Side-chain changes in a nanobody directed at a Corynebacterium DUF4259 protein

The target is a DUF4259 domain-containing protein from Corynebacterium: MGFWDVGPFDNSAALELVEDLRAGRFSLDVFRFRCAGSAAPDADDAAVVIALNALLTRPEERPAGIGEAELAEIDTAFNRSWLRKQAREILDAEHSSLYAHWEATGEAEEWVRATRGLTRILR

The starting binder is a nanobody (VHH) of 119 residues: QVQLVESGGGLVQPGGSLRLSCAASGSVSSIYIMGWYRQAPGEQRESVASMIDNGNTLYADSVKGRFTISRDNAKNTVALQMNSLKPEDTAVYYCHANADVGGDDEEYWGQGTQVTVSS

Structure prediction before any mutation:
């Protein structure tokens, strides 16, 4: 798997999202539509959700090249609401492949603390 | 506290058309996405079409050009016009909505309506 730490950008899926945002290739509407067939996102899609929540809630910690222009179509009230719900489901041990990944490494508690802190404001 | 009621399903021959309708009631001002999913026996539920509250629409590749989602004069009613139907479109079709209820995104599902495309 492309995860090397518990932070929101410490994985390959999040870094790919950042590149797609820089290039104007990412659409949350399309991402959301594609994810709708699953009960919960797979680990890579979950990582994208978490990274998006971090981008919206921590503007001073955004990767280089990601400003308000790159996030303009994403940063809406109902997109924030949707992302918050997805993050809540990702943190639910019964439904999340990403949660299961962190349980297997023994790092679930650390990851939960890091992840809940990033999405709390969107509630 | 949104209820979704589908109608318009049925049996149709290949190449035929059906129009599905979904009416939302209850706290409908909170809805920001309405759309259609389908599930065939033994398969995962898949998204078919959605309408975002800004008017944008999305379609599964398998239905593009054949299906059209629209919002009629009632803001909380969506329809799915299904043309050039194929046996592969046979499924239970579900209306779905995302709503912002008390600051949380909530999902609502209709009971489903059967569409059967059979020669």
């Amino acid at each position: 798997m492309g995860f090397w730490d518990v932070g929101p950008f410490d994985n390959s899926a999040a870094l790919e999202l950042v590149e797609d945002l820089r290039a104007g290739r990412f659409s949350l509407d399309v991402f959301r539509f594609r994810c709708a067939g699953s009960a919960a996102p797979d680990a890579d899609d979950a990582a994208v959700v978490i990274a998006l929540n971090a981008l919206l809630t921590r503007p001073e910690e955004r990767p280089a090249g990601i400003g308000e222009a790159e996030l303009a179509e994403i940063d809406t009230a109902f997109n924030r609401s949707w992302l918050r719900k997805q993050a809540r489901e990702i943190l639910d041990a019964e439904h999340s492949s990403l949660y299961a990944h962190w349980e297997a490494t023994g790092e679930a508690e650390e990851w939960v603390r890091a992840t809940r802190g990033l999405t709390r404001i969107l509630r | 506290q949104v209820q979704l009621v589908e109608s318009g399903g049925g049996l149709v021959q290949p190449g035929g058309s059906l129009r599905l309708s979904c009416a939302a009631s209850g706290s409908v001002s909170s809805i920001y996405i309405m759309g259609w999913y389908r599930q065939a026996p033994g398969e995962q539920r898949e998204s078919v079409a959605s309408m975002i509250d800004n008017g944008n629409t999305l379609y599964a590749d398998s239905v593009k050009g054949r299906f059209t989602i629209s919002r009629d004069n009632a803001k909380n009613t969506v329809a799915l016009q299904m043309n050039s139907l194929k046996p592969e479109d046979t499924a239970v079709y579900y209306c779905h909505a995302n709503a912002d209820v008390g600051g949380d995104d909530e999902e609502y599902w209709g009971q489903g309506t059967q569409v059967t495309v059979s020669s």

The site spans two largely helical stretches of the target, Asp29 to Ser38 and Ala77 to Lys85. On the first, binder Ser47, Ser50 and Leu58 gather around target Phe33, with Leu58 also reaching Asp29 and Val30. Binder Ile52, Ile33 and Tyr37 rest on target Asp29, Arg32 and Ala36, respectively. On the second, binder Tyr32 lies against Phe78, while binder Asp105 meets Trp82 and hydrogen-bonds through its backbone to Ser81.

Numbering is sequential along each chain and follows no antibody scheme. All structures and binding effects here come from computed models of the complex, and none is measured. Each mutant is built from and compared with the incumbent, the best design up to that point.

Following Ala99→Val in CDR3, the binder's predicted affinity increases over that of the starting design. Ala99 has no consistent partner, and valine only grazes target Phe78. Its branched side chain may help shape the loop, but so light a contact does not explain the gain. Val99 is carried forward.

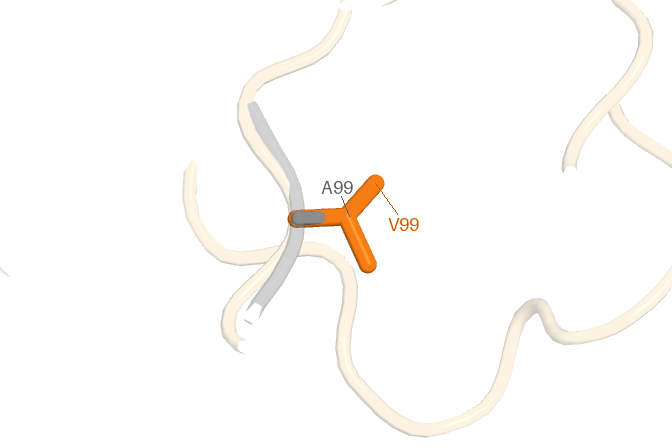
Ala99→Val, with the earlier binder overlaid on the new pose, the old side chain gray and the new one orange; target residues, blue in other close-ups, are too distant to appear. These views use one predicted model apiece and draw its polar contacts as dashes; the discussion ignores those that don't recur across predictions.

Asp105→Asn in CDR3 moves predicted binding up relative to the incumbent. Both residues lie against target Phe78 and Trp82 and make backbone hydrogen bonds to Ser81 and Lys85. Asparagine gives up the salt bridge to Lys85 but adds packing against Ser81. Binder Glu107 also releases Lys85, while binder Asp104 takes it up and bonds to Ser81. A neutral amide may sit more comfortably than a carboxylate beside the aromatic rings. Asn105 is kept.

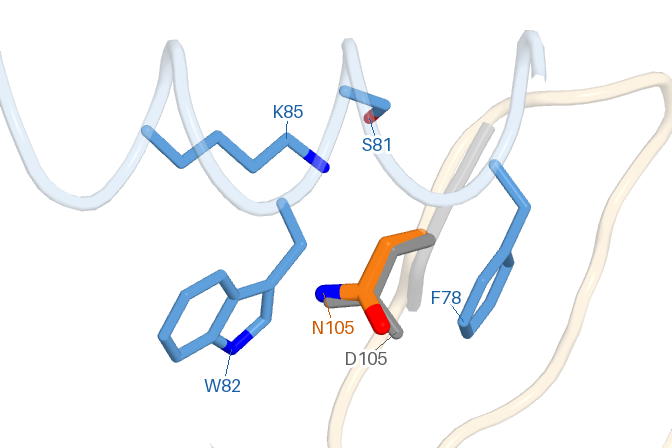
Asp105→Asn with target Phe78, Ser81, Trp82 and Lys85.

With Val99→Pro, Asp104→Ser and Asn105→Ile, modelled binding comes out weaker than for the incumbent. Proline skims target Phe78 as valine does, but positions 104 and 105 both lose their polar links to Ser81 and Lys85, and Ile105 leaves Trp82. Phe78 gains contact with binder Ile33 while losing binder Asp100 and a backbone hydrogen bond with binder Gly103. CDR3 appears to loosen, though no single change can be blamed, and none is kept.

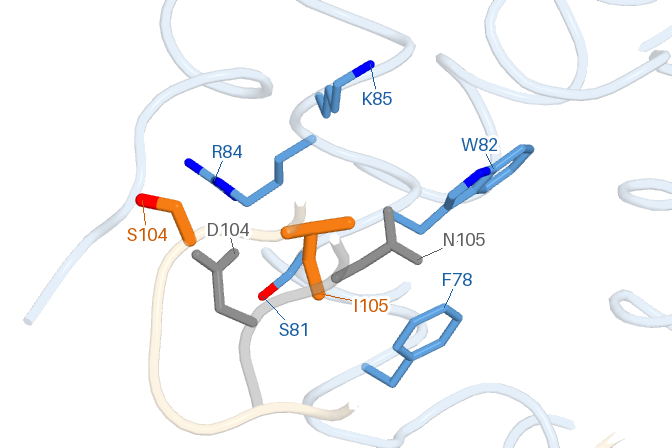
Asn105→Ile and Asp104→Ser with target Phe78, Ser81, Trp82, Arg84 and Lys85.

Following Asp104→Glu, predicted affinity stays near the incumbent's level. The longer acid loses the hydrogen bond to target Ser81 and the salt bridge to Lys85, and merely brushes Ser81 and Arg84. Those bonds may be worth little, as is common where water competes for charged groups. Asp104 stays.

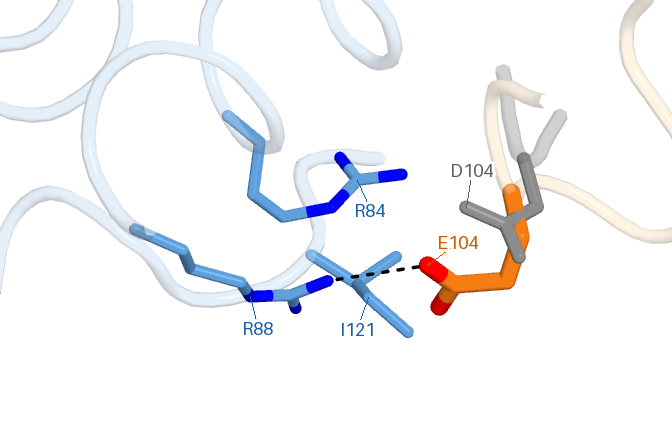
Asp104→Glu, with the earlier binder overlaid on the new pose, and target Arg84, Arg88 and Ile121.

Asn56→Leu in CDR2 leaves computed binding flat against the incumbent. Asparagine has no lasting contact, and leucine just reaches target Asp29, a charged residue with little to offer a hydrocarbon side chain. The change is not retained.

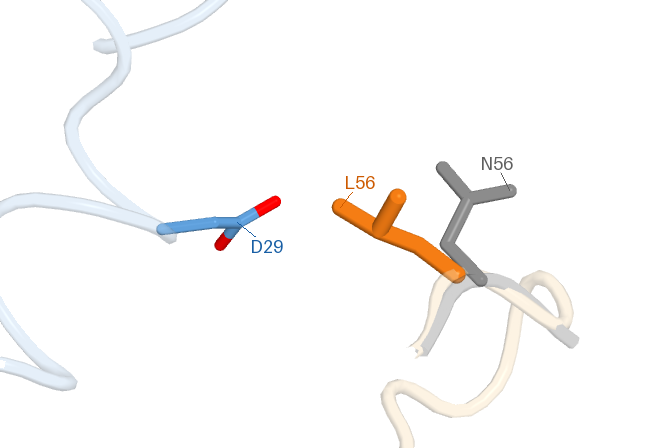
Asn56→Leu with target Asp29.

With Asp100→Gly in CDR3, predicted binding is about equal to the incumbent's. Packing against target Phe78 dwindles to faint contact with Phe78 and Ser81. Binder Gly103 and Asp104 lose their polar bonds to the target, while binder Ile33 picks up Phe78. Either that contact compensates or the lost ones contribute little here. Asp100 remains.

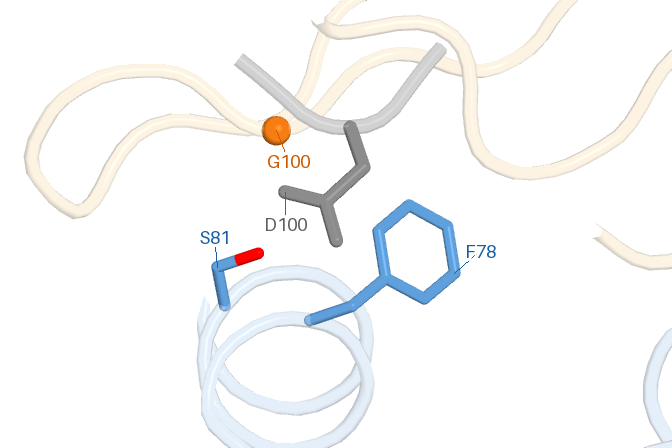
Asp100→Gly with target Phe78 and Ser81.

Following Ser30→Asn and Ile33→Ala in CDR1 and Asn98→Glu in CDR3, predicted affinity rises above the incumbent's. Position 30 has no stable target contact in either form. Target Arg32 loses its packing with Ile33 and forms a salt bridge with Glu98, whose predecessor only skims Phe78 and Trp82. Binder Tyr32 now lies against and hydrogen-bonds to target Asp29, as binder Ile52 and Leu58 draw back from it, and binder Asp104 loses its bond to Ser81. Giving the arginine an acidic partner in place of a hydrophobic one plausibly helps, but no mutant isolates the effect. All three changes are carried forward.

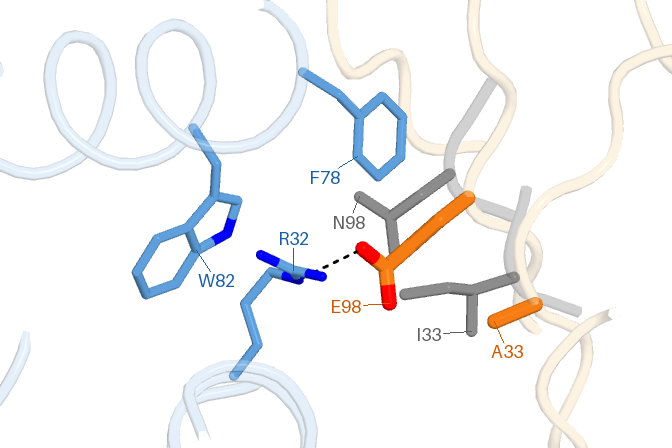
Asn98→Glu and Ile33→Ala with target Arg32, Phe78 and Trp82.

Gly103→Arg in CDR3 sends predicted binding far below the incumbent's. Glycine forms a main-chain hydrogen bond with the backbone of target Phe78, whereas the arginine backbone bonds to Ser81 and Arg84, and binder Tyr32 gains contact with Arg32. The loop may need glycine's small size and conformational freedom, and a positive charge may be unwelcome near target Arg84 and Lys85. Gly103 stays.

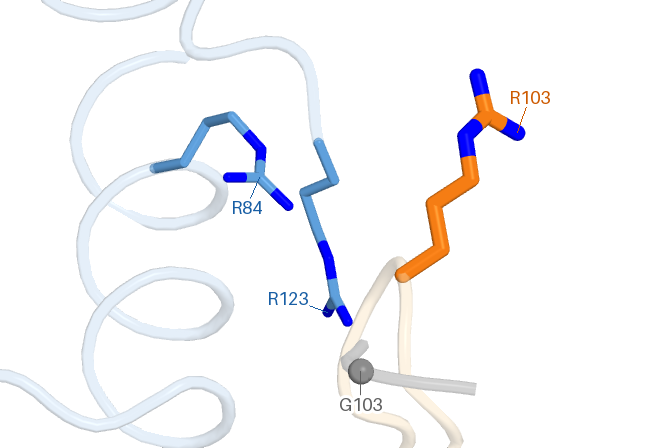
Gly103→Arg, with the earlier binder overlaid on the new pose, and target Arg84 and Arg123.

With Tyr59→Leu in CDR2, modelled binding roughly matches the incumbent's. Either side chain makes only glancing contact with target Phe33, which suggests a peripheral position. Tyr59 remains.

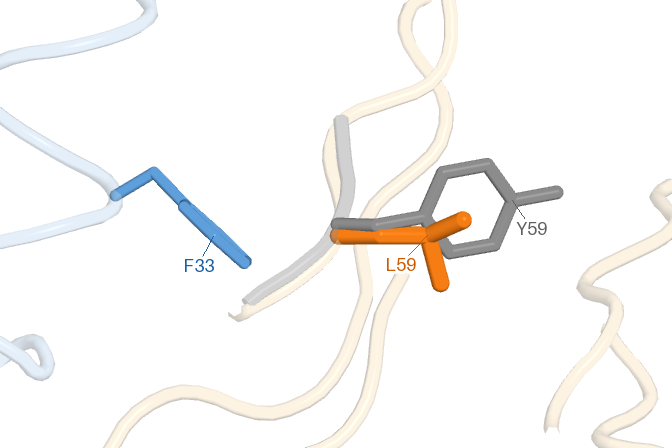
Tyr59→Leu with target Phe33.

Following Asn105→Ile alone, predicted affinity decreases sharply from the incumbent's. Isoleucine keeps the contacts with target Phe78 and Trp82 and the backbone bonds to Ser81 and Lys85, and even adds packing against Ser81. The losses lie elsewhere: binder Gly103 no longer bonds to Phe78, and binder Tyr32 no longer rests on Asp29. The Gly103 bond also disappears in the earlier mutant containing Ile105, so a side chain branched next to the backbone may distort the loop. That bond is unlikely to be the whole explanation, since Asp100→Gly loses it at no evident cost. The change is discarded.

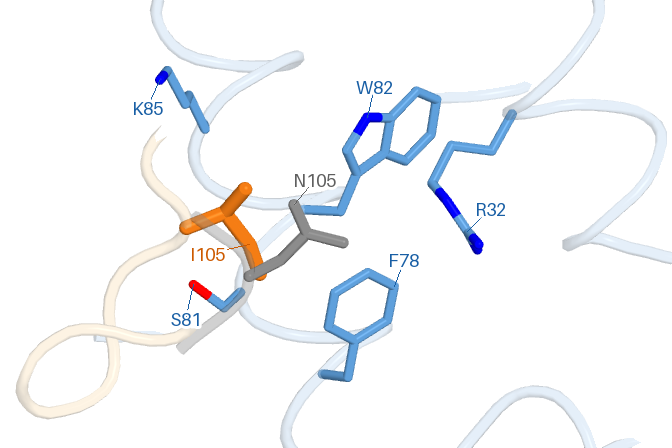
Asn105→Ile with target Arg32, Phe78, Ser81, Trp82 and Lys85.

Ser50→Thr in CDR2 holds computed binding level with the incumbent. Both small hydroxyl residues sit against target Phe33, and the added methyl group finds no new partner. Ser50 stays.

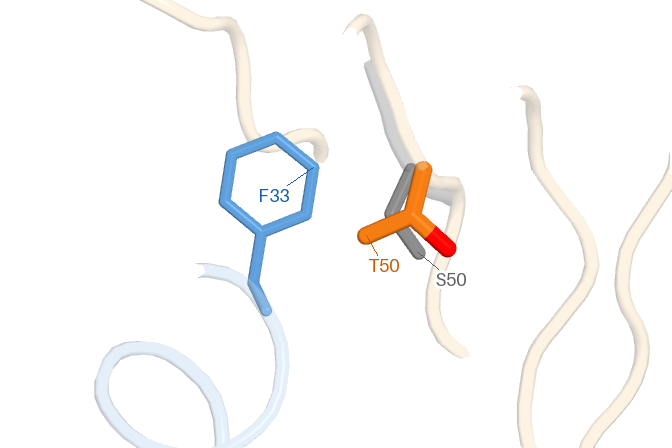
Ser50→Thr with target Phe33.

With Ser50→Asp, Val99→Ile and Asp104→Glu, predicted binding comes out far weaker than for the incumbent. Beforehand, Ser50 lies against target Phe33 and the other two residues lightly touch the Phe78 helix. The mutant cannot be placed reliably on the target, so its contacts are unknown. Glu104 is tolerated alone in an earlier background, and a charge pressed against Phe33 could be costly, but Ile99 or the combination may equally be responsible. None is kept.

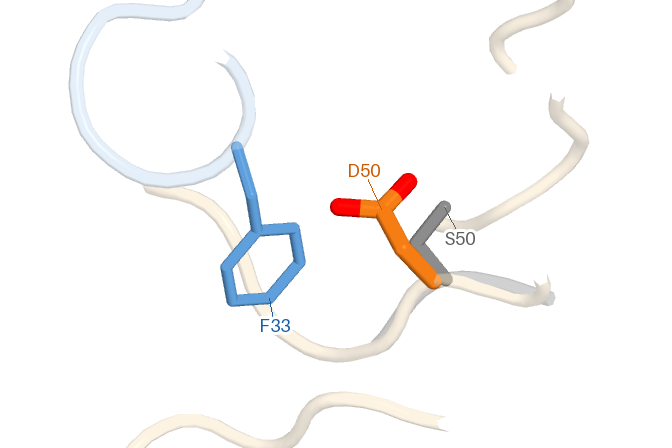
Ser50→Asp, with the mutant overlaid on the earlier design's pose, and target Phe33.

Following Ser50→Gln, the incumbent's predicted affinity is maintained. Glutamine leans on target Phe33 as serine does, so the position seems to accept a longer neutral side chain without profiting from it. The incumbent is unchanged.

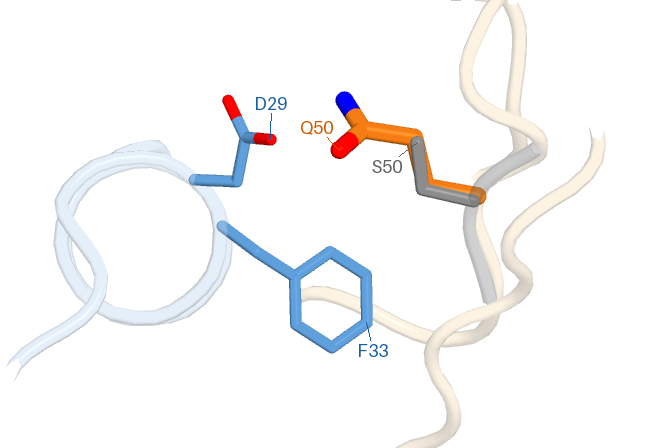
Ser50→Gln with target Asp29 and Phe33.

Ile52→Phe in CDR2, together with Asp100→Asn and Asn105→Tyr in CDR3, takes predicted binding up from the incumbent. Phe52 settles against target Asp29, which isoleucine scarcely reaches, and Asn100 preserves the contact with Phe78. Tyr105 keeps the backbone bonds to Ser81 and Lys85 and extends its packing from Phe78 and Trp82 to Arg32 and Ser81, thereby spanning both helices. Binder Glu98 also closes on Arg32, and binder Asp104 regains its bonds to Ser81 and Lys85. The larger rings probably fill the interface better, though this mutant cannot apportion the gain. All three changes are carried forward.

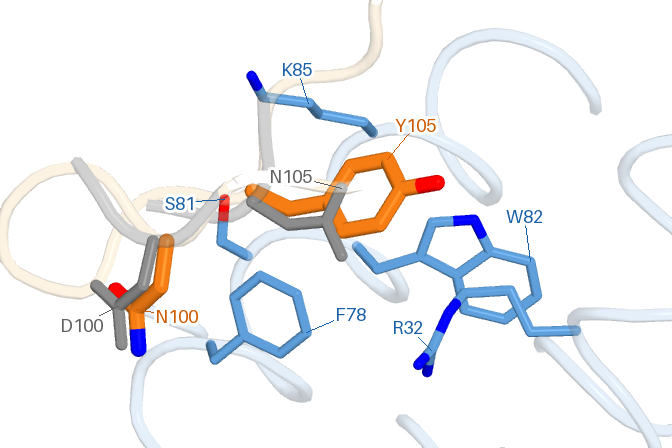
Asn105→Tyr and Asp100→Asn with target Arg32, Phe78, Ser81, Trp82 and Lys85.

With Tyr105→Ser, modelled binding is weaker than the incumbent's. Serine retains the backbone bonds and the contacts with target Phe78 and Trp82, but no longer packs against Arg32 or Ser81. Binder Asp104 trades Ser81 and Lys85 for a salt bridge with Arg84. This single change indicates that the tyrosine side chain itself contributes, probably by reaching across the two helices. Tyr105 stays.

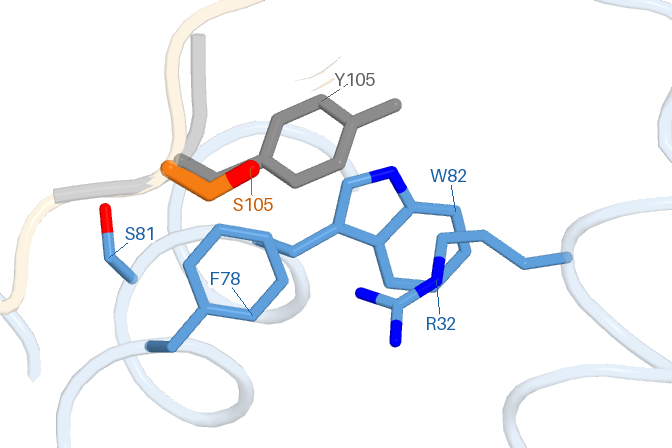
Tyr105→Ser with target Arg32, Phe78, Ser81 and Trp82.

Following Tyr32→Lys, Leu58→Pro and Tyr105→Ser, one in each CDR, predicted affinity decreases relative to the incumbent. Lys32 keeps target Phe78 but loses Asp29, which gains a hydrogen bond from binder Asn54. Pro58 keeps Phe33 but loses Val30, and Ser105 again falls short of Arg32. Because Ser105 is unfavorable alone, the cost of the other two changes is uncertain. None is retained.

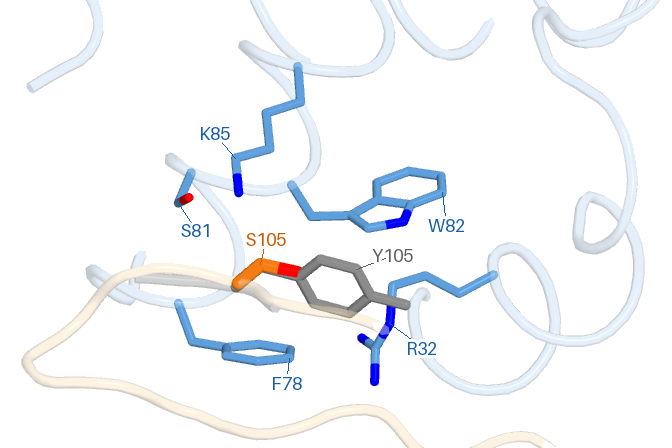
Tyr105→Ser in the triple mutant, with target Arg32, Phe78, Ser81, Trp82 and Lys85.

Asp104→Ser leaves predicted binding flat against the incumbent. The hydrogen bond to target Ser81 and the salt bridge to Lys85 give way to marginal contact with those residues and Phe78, and binder Glu98 loses its packing against Arg32. As with glutamate, the bonds made by Asp104 appear dispensable. The change is not adopted.

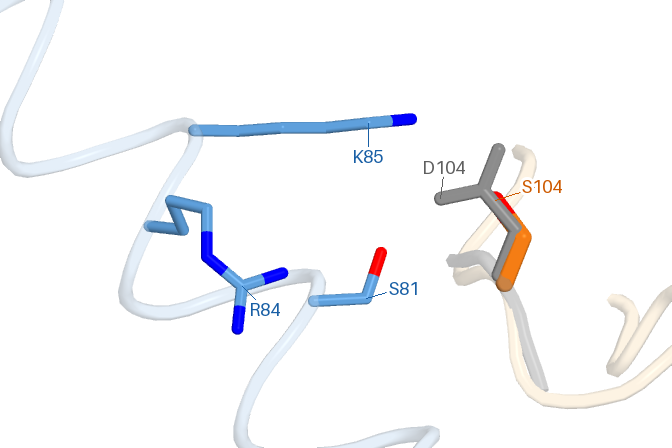
Asp104→Ser with target Ser81, Arg84 and Lys85.

The best design overall carries Ser30→Asn, Ile33→Ala, Ile52→Phe, Asn98→Glu, Ala99→Val, Asp100→Asn and Asp105→Tyr. It is predicted to bind far better than the starting nanobody, with a confidently modelled interface that also includes a salt bridge from binder Glu106 to target Lys85.

Its sequence is: QVQLVESGGGLVQPGGSLRLSCAASGSVSNIYAMGWYRQAPGEQRESVASMFDNGNTLYADSVKGRFTISRDNAKNTVALQMNSLKPEDTAVYYCHAEVNVGGDYEEYWGQGTQVTVSS

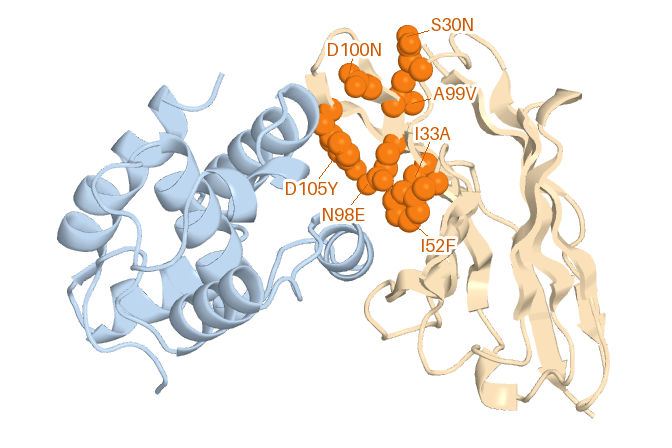
The whole final complex, with the target pale blue, the binder pale orange and the side chains that differ from the start as orange spheres.

The predictions favor a binder whose CDR3 lies along the target helix bearing Phe78, Ser81, Trp82 and Lys85 and hydrogen-bonds to it through the main chain. Single changes support glycine at binder position 103, valine over alanine at 99, and tyrosine at 105, where the ring also reaches target Arg32. Support from combined changes extends to an acid at 98 facing Arg32, a small residue at 33, and phenylalanine at 52 beside Asp29. Binder Tyr32 links Asp29 to Phe78, while the uncharged binder residues Tyr37, Ser47, Ser50 and Leu58 cover the patch around target Phe33 and Ala36.

The predictions disfavor arginine at binder position 103, isoleucine at 105, and shrinking Tyr105 to serine. More tentatively, they warn against an acid at 50, where neutral polar residues are interchangeable. The single changes tried at 56, 59, 100 and 104 make little difference, even where they remove a modelled salt bridge.